Biochemist: The target is isochorismatase from Kurthia, possibly one domain of it, and the binder is a nanobody. Both are numbered sequentially along the chains shown.
Target sequence: MTKEQFLAVMDDFVDGAIGEVALDESLQYVGVDSMRMMMAVEAFRASGSDVTFVELVRNPTLAAWMERIVK
Starting nanobody: QVQLVESGGSLVQPGGSLRLSCAASGRTLFVLTMGWFRQAPGKEREFVAAIVLYNGGTNYADSAKGRFTLSRDNTKNTVYLQMNSLKPDDTAVYYCAASDLLIPTTNEREYDYWGQGTQVTVSS
Structures and outcomes alike are computed, not measured: they rest on a model's own score for the interface, and real binding is unknown. The first design joins two edits, L32A in CDR1 and L102F in CDR3. What happens to leucines 32 and 102 of the binder?

Structural biologist: L32A + L102F is strongly disfavored by the calculation. In the starting nanobody, L32 rests against K3 and L23 of the target, while L102 sits against L7 and I18. With both changed, the model finds no placement it trusts. Alanine offers less surface and phenylalanine needs more room, so either could be responsible, and this pair can't say which. The start remains the best design so far.

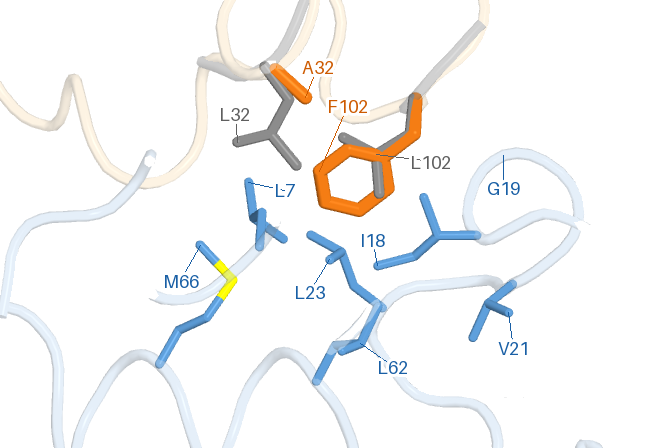
Close-up of L32A and L102F, with the variant laid onto the earlier design's pose: old side chains gray, new ones orange, and target residues including L7, I18 and L23 blue. Throughout, dashed lines are the polar contacts of just the one model drawn; the text goes by what most predictions agree on, which may be fewer bonds.

Biochemist: Next, F30T + D100F, again on the start. One edit takes an aromatic ring out of CDR1, and the other puts one into CDR3 in place of an acid. How does the pair fare?

Structural biologist: Predicted affinity is much lower. The binder's F30 lies across L23, A63, M66 and E67 of the target, a largely greasy patch, and D100 touches L23. The double variant gets no dependable pose. Threonine is smaller and more polar than phenylalanine, which may cost contact with that patch, but the effect of D100F can't be separated from it. The start is kept.

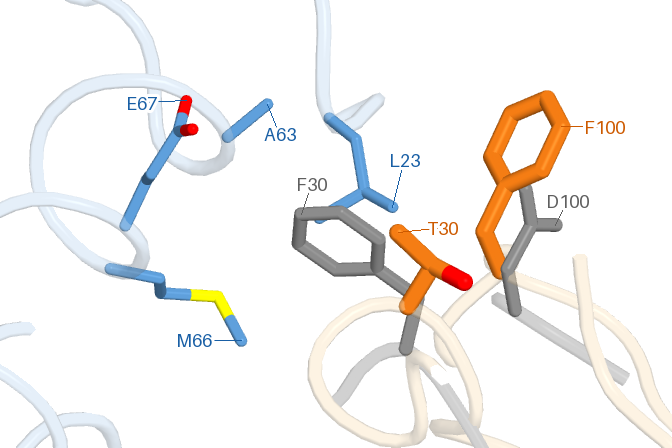
Close-up of F30T and D100F beside target residues L23, A63, M66 and E67.

Biochemist: I103R is a single edit in CDR3, replacing a greasy side chain with a long, positively charged one. What does the binder gain or lose at 103?

Structural biologist: The edit is computed to be favorable, by a plain margin. I103 only rests against G19 of the target. R103 instead uses its side chain to hydrogen-bond to the backbone of G19. Glycine has no side chain to pack against, so a polar reach to its backbone is probably the better use of this position. I103R is carried forward.

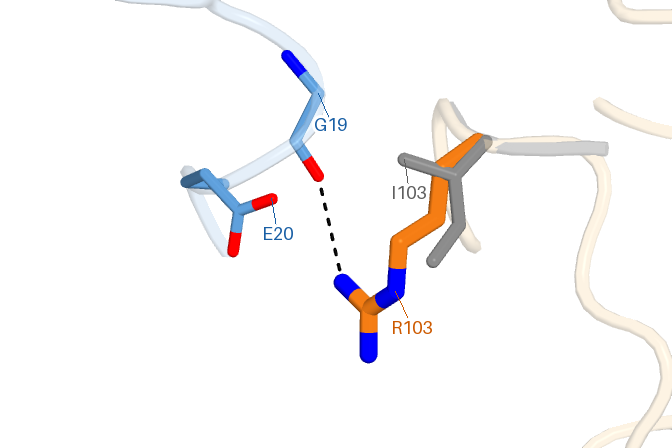
Close-up of I103R beside target residues G19 and E20.

Biochemist: With R103 in place, L102I swaps one aliphatic side chain for another of the same size but different branching. Does the binder notice?

Structural biologist: Hardly: predicted affinity is about the same. L102 contacts L7 and I18 of the target, and I102 keeps only I18. Isoleucine is as greasy as leucine, which may be why losing L7 costs so little. With no gain to show, the edit isn't carried forward, and L102 stays.

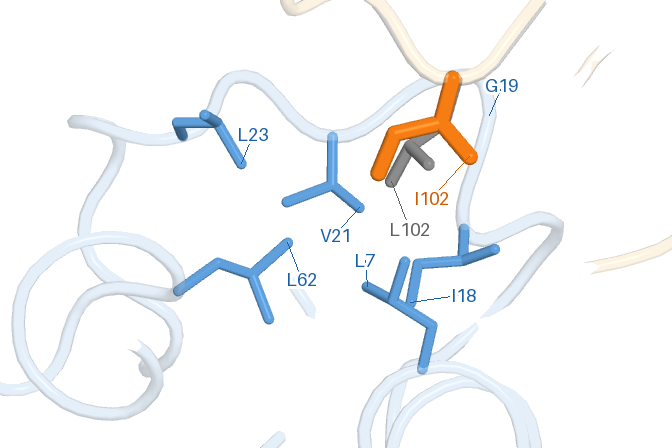
Close-up of L102I beside target residues including L7, I18 and L23.

Biochemist: T28W puts a large aromatic at the start of CDR1, where T28 makes a hydrogen bond to K3 of the target through its own backbone. What does the bigger side chain do?

Structural biologist: The predicted effect is negative, and plainly so. The backbone hydrogen bond to K3 survives, and W28 even adds side-chain contact with the same lysine. On contacts alone this looks like a gain, so they don't explain the result. The best design so far keeps T28.

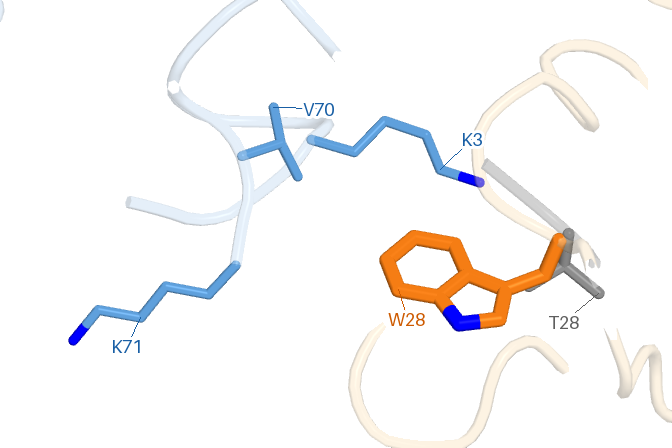
Close-up of T28W beside target residues K3, V70 and K71.

Biochemist: Now Y54F + L102E. The first removes a hydroxyl in CDR2, and the second puts an acid in CDR3. What were those two residues doing?

Structural biologist: This design is heavily disfavored by the calculation. Y54 of the binder covers E4, L7, A8 and I18 of the target and hydrogen-bonds to D11, while L102 meets L7 and I18. The variant's pose can't be relied on. Phenylalanine can't make that hydrogen bond, and a charged glutamate suits a greasy site poorly. Either might be at fault, and the pair doesn't divide the blame. Both original residues stay.

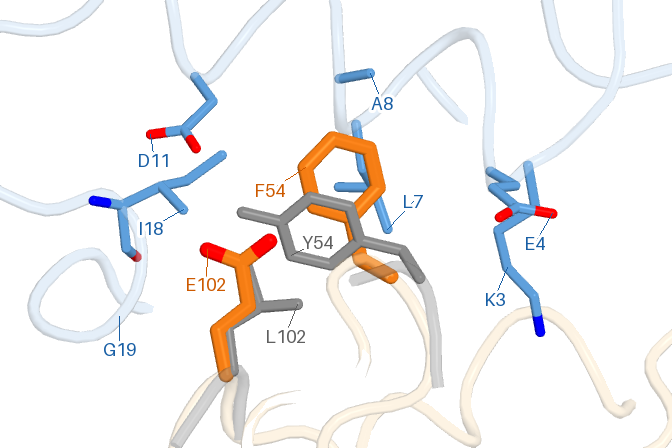
Close-up of Y54F and L102E, with the variant laid onto the earlier design's pose, beside target residues including E4, L7, D11 and I18.

Biochemist: L102Y is a single edit at the same CDR3 leucine, trading it for a large aromatic with a hydroxyl. What does the calculation make of it?

Structural biologist: Predicted affinity falls sharply. The model no longer places the binder with any certainty, so there are no new contacts to compare with L102's hold on L7 and I18. Tyrosine is much bulkier than leucine, and the likeliest reading is that the space here doesn't suit it. L102 remains.

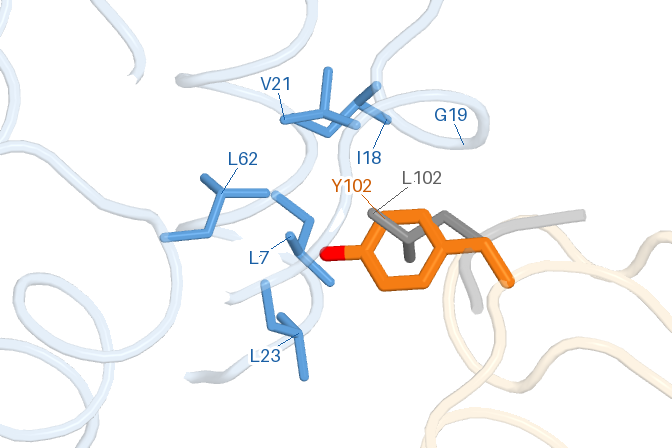
Close-up of L102Y beside target residues including L7, I18 and L23.

Biochemist: F30M + L102D keeps a greasy but non-aromatic side chain at 30 in CDR1 and puts a short acid at 102 in CDR3. How does the binder respond?

Structural biologist: The pair is computed to be very unfavorable. F30 contacts L23, A63, M66 and E67 of the target, and L102 contacts L7 and I18, but the variant yields no trustworthy pose. Aspartate's charge is a poor match for L7 and I18, which may be part of the trouble. Whether methionine could stand in for F30 is left open. Neither edit is kept.

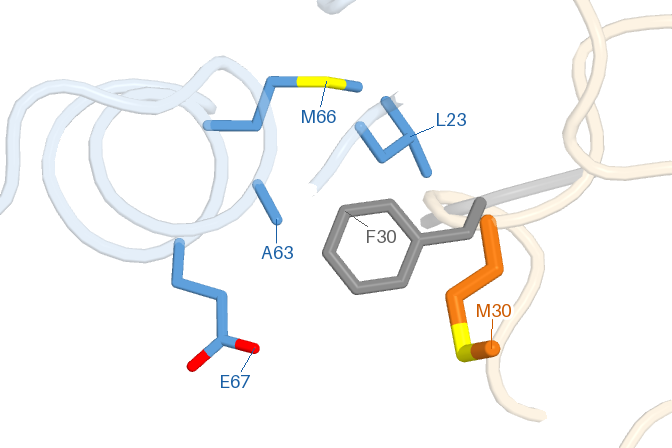
Close-up of F30M, with the variant laid onto the earlier design's pose, beside target residues L23, A63, M66 and E67.

Biochemist: L29N changes a greasy CDR1 side chain to a polar one. L29 also hydrogen-bonds to K3 through its backbone, so which matters here, backbone or side chain?

Structural biologist: The side chain, it seems, because predicted affinity is far lower although the backbone hydrogen bond to K3 is still there. What disappears is L29's packing against M66, E67 and V70 of the target. Y54 in CDR2 also loses its contact with A8. Polar asparagine is probably a poor substitute for leucine against M66 and V70. L29 stays in the best design so far.

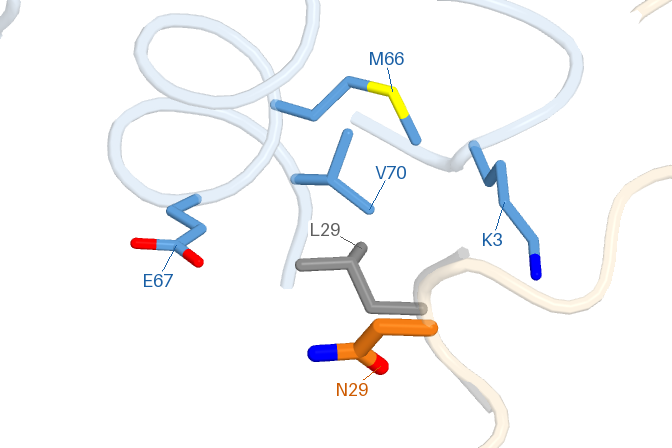
Close-up of L29N beside target residues K3, M66, E67 and V70.

Biochemist: R103T returns to the CDR3 position that now carries arginine, and tries a short polar side chain there. Does polarity alone do the job?

Structural biologist: Not according to the model: the edit is disfavored by the calculation, by a plain margin. R103 hydrogen-bonds to the backbone of the target's G19, whereas T103 merely grazes that residue. Threonine is polar too, so the likely shortfall is length. R103 is retained.

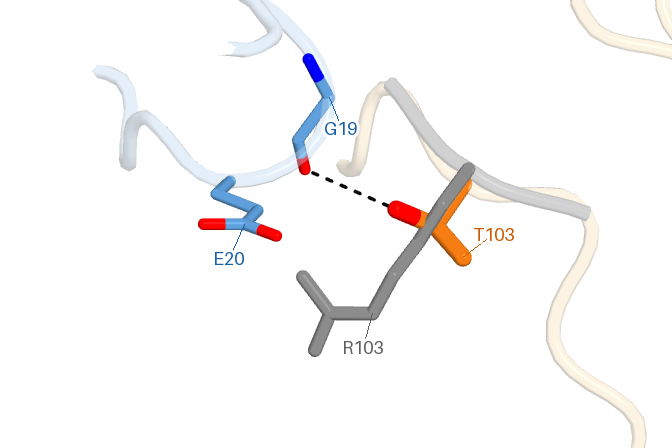
Close-up of R103T beside target residues G19 and E20.

Biochemist: Y54W replaces one CDR2 aromatic with a larger one that lacks the tyrosine hydroxyl. What becomes of the contact with D11 of the target?

Structural biologist: The edit is favored by the calculation, plainly though not hugely. W54 still covers E4, L7, A8 and I18, and it now packs against D11 where Y54 hydrogen-bonded to it. The wider aromatic surface may make up for the lost hydrogen bond. The contacts don't tell the whole story, though, because R103 loses its hydrogen bond to G19 in this model. Y54W joins I103R in the best design so far.

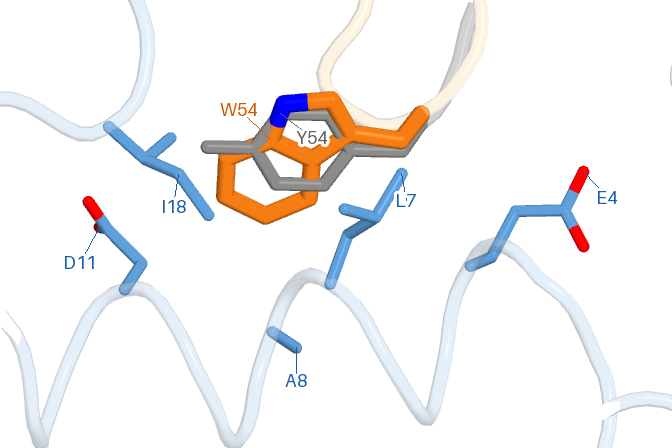
Close-up of Y54W beside target residues E4, L7, A8, D11 and I18.

Biochemist: L32A comes back, this time alone, on the design carrying W54 and R103. What does trimming this CDR1 leucine do by itself?

Structural biologist: The predicted effect is strongly negative. In this design L32 touches only L23 of the target, yet with A32 the model can't settle on a pose. Alanine is small and can't hydrogen-bond through its side chain, so it probably leaves the position with little to offer. L32 is kept.

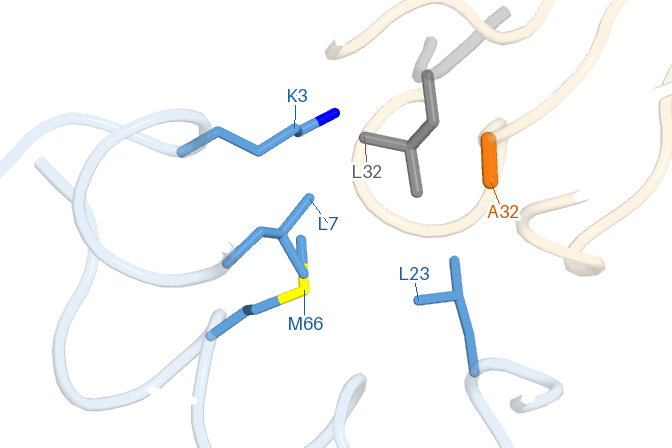
Close-up of L32A beside target residues K3, L7, L23 and M66.

Biochemist: D100Q + L102Y changes two nearby CDR3 residues, removing a negative charge at 100 and bringing tyrosine back at 102. Does the company of Q100 help?

Structural biologist: No, predicted affinity drops steeply. D100 contacts L23 of the target and L102 contacts L7 and I18, but the variant has no pose worth reading. L102Y did about as badly alone, so its bulk may account for the result here too. That leaves D100Q untested in its own right. Both original residues stay.

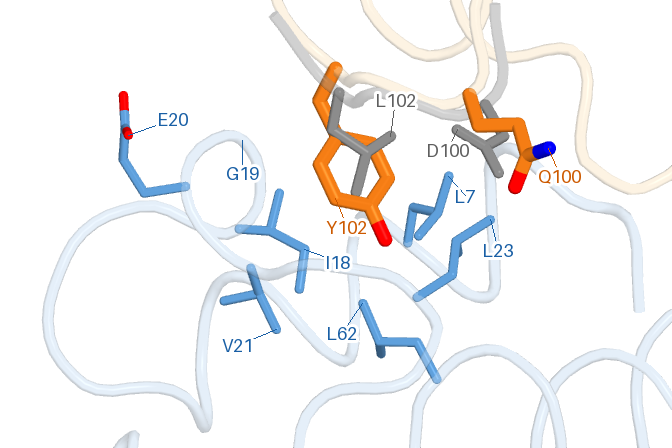
Close-up of D100Q and L102Y beside target residues including L7, I18, G19 and L23.

Biochemist: G57K adds a long, positively charged side chain in CDR2, at a glycine with no steady contact to the target. Can it find a partner?

Structural biologist: It doesn't appear to, and the calculation sees essentially no change. K57, like G57, makes no lasting contact with the target. A side chain that meets nothing would be expected to matter little. G57 is kept.

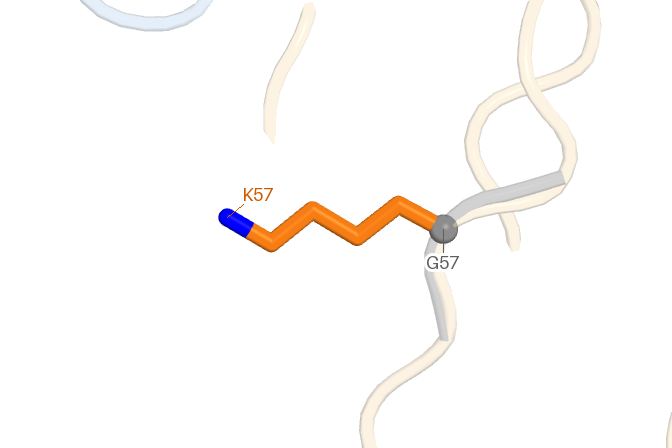
Close-up of G57K, with no target residue near enough to be drawn.

Biochemist: L32N + L101K pairs a polar side chain in CDR1 with a charged one in CDR3, at a leucine that has no steady target contact. What does the pair do?

Structural biologist: Predicted affinity rises, by a plain step. L32 rested against L23 of the target, and N32 hydrogen-bonds to K3 instead, a polar partner that suits asparagine. K101 makes no steady contact, as before. Elsewhere, R103 regains its hydrogen bond to the backbone of G19 and packs against it, while W54 lets go of E4. N32's new bond is a plausible source of the gain, but L101K was never tried alone, so the credit stays shared. Both edits go forward.

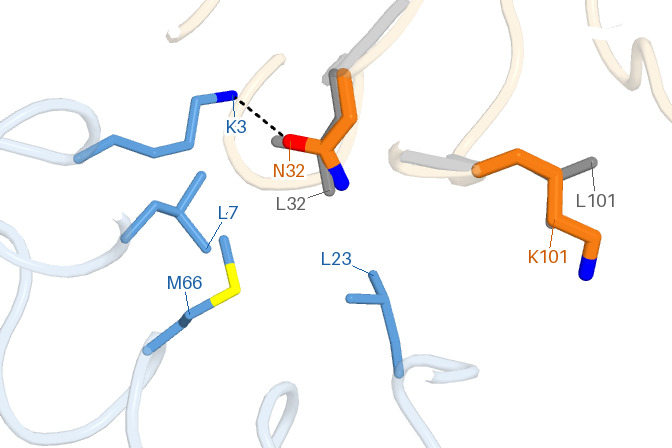
Close-up of L32N and L101K beside target residues K3, L7, L23 and M66.

Biochemist: On that design, W54L + L102F shrinks the CDR2 aromatic to an aliphatic and enlarges the CDR3 leucine to an aromatic. Can the two trade places?

Structural biologist: The swap is computed to be highly unfavorable. W54 covers L7, A8, D11 and I18 of the target, and L102 now reaches L7, I18 and L23. The model gives no firm pose for the variant. Leucine has less surface than tryptophan, which may hurt, but L102F could be just as costly. W54 and L102 both stay.

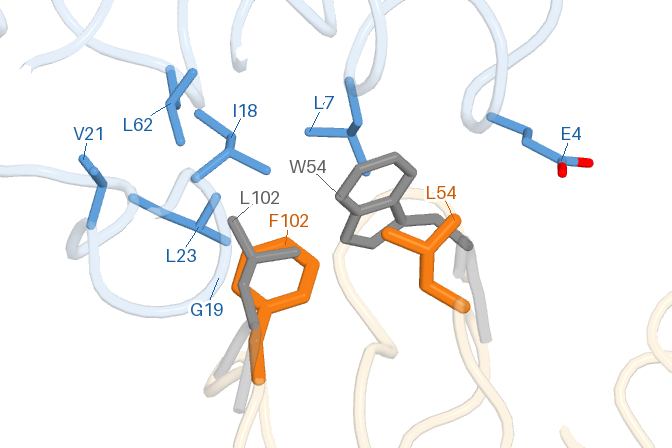
Close-up of W54L and L102F beside target residues including E4, L7, I18 and L23.

Biochemist: Then L102F by itself, with W54 left alone. What does phenylalanine do in this CDR3 position?

Structural biologist: It is strongly disfavored by the calculation, even without a second edit. F102 keeps L7 and L23 of the target and adds G19 and L62, but gives up I18, and R103 no longer packs against G19. The number of neighbors doesn't explain so large a drop. As with tyrosine, excess bulk is the likeliest cause. L102 stays.

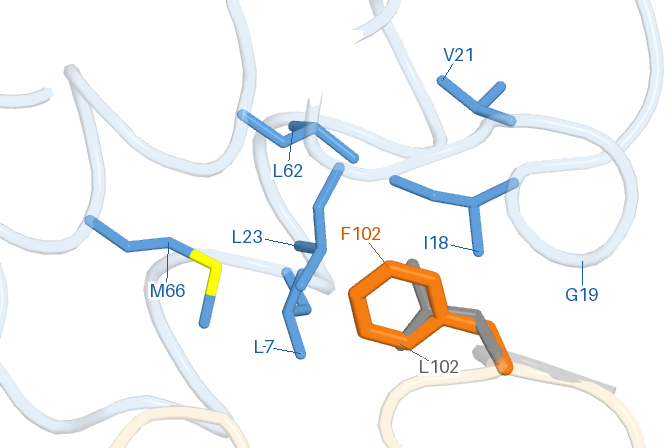
Close-up of L102F beside target residues including L7, I18, G19, L23 and L62.

Biochemist: So which design ends up on top, and how does it compare with the start?

Structural biologist: The one carrying L32N, Y54W, L101K and I103R. Its predicted affinity is far higher than the starting nanobody's, and the model is confident of its interface.
Final nanobody: QVQLVESGGSLVQPGGSLRLSCAASGRTLFVNTMGWFRQAPGKEREFVAAIVLWNGGTNYADSAKGRFTLSRDNTKNTVYLQMNSLKPDDTAVYYCAASDKLRPTTNEREYDYWGQGTQVTVSS

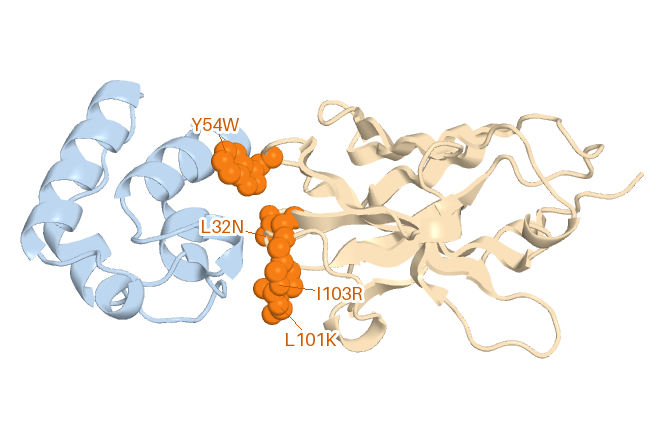
The whole final complex, target pale blue and binder pale orange, with the side chains that differ from the start as orange spheres.

Biochemist: What does this target want from a binder, then?

Structural biologist: In CDR1, the predictions favor a greasy side chain at 29, against M66, E67 and V70 of the target, while the backbones of T28, L29 and V31 hydrogen-bond to K3. Tryptophan at 28 is best avoided. F30 covers L23, A63, M66 and E67 and is worth keeping, though its replacements were only tried alongside other edits. At 32, alanine fares badly, and asparagine, which can bond to K3, looks promising with K101 beside it.

In CDR2, they favor a broad aromatic at 54, tryptophan over tyrosine, lying over L7, A8, D11 and I18. Phenylalanine and leucine there remain unresolved, since each came with a change at 102. Position 57 seems not to matter, at least for lysine.

In CDR3, 102 calls for a mid-sized aliphatic: leucine and isoleucine score alike, while phenylalanine and tyrosine each fail alone. Acids there look unwise, though they were only tested in pairs. At 103, a long side chain that can hydrogen-bond to the backbone of G19 is favored, and arginine beats both isoleucine and threonine. D100 touches L23 and is reasonable to leave alone, but no edit tested it separately.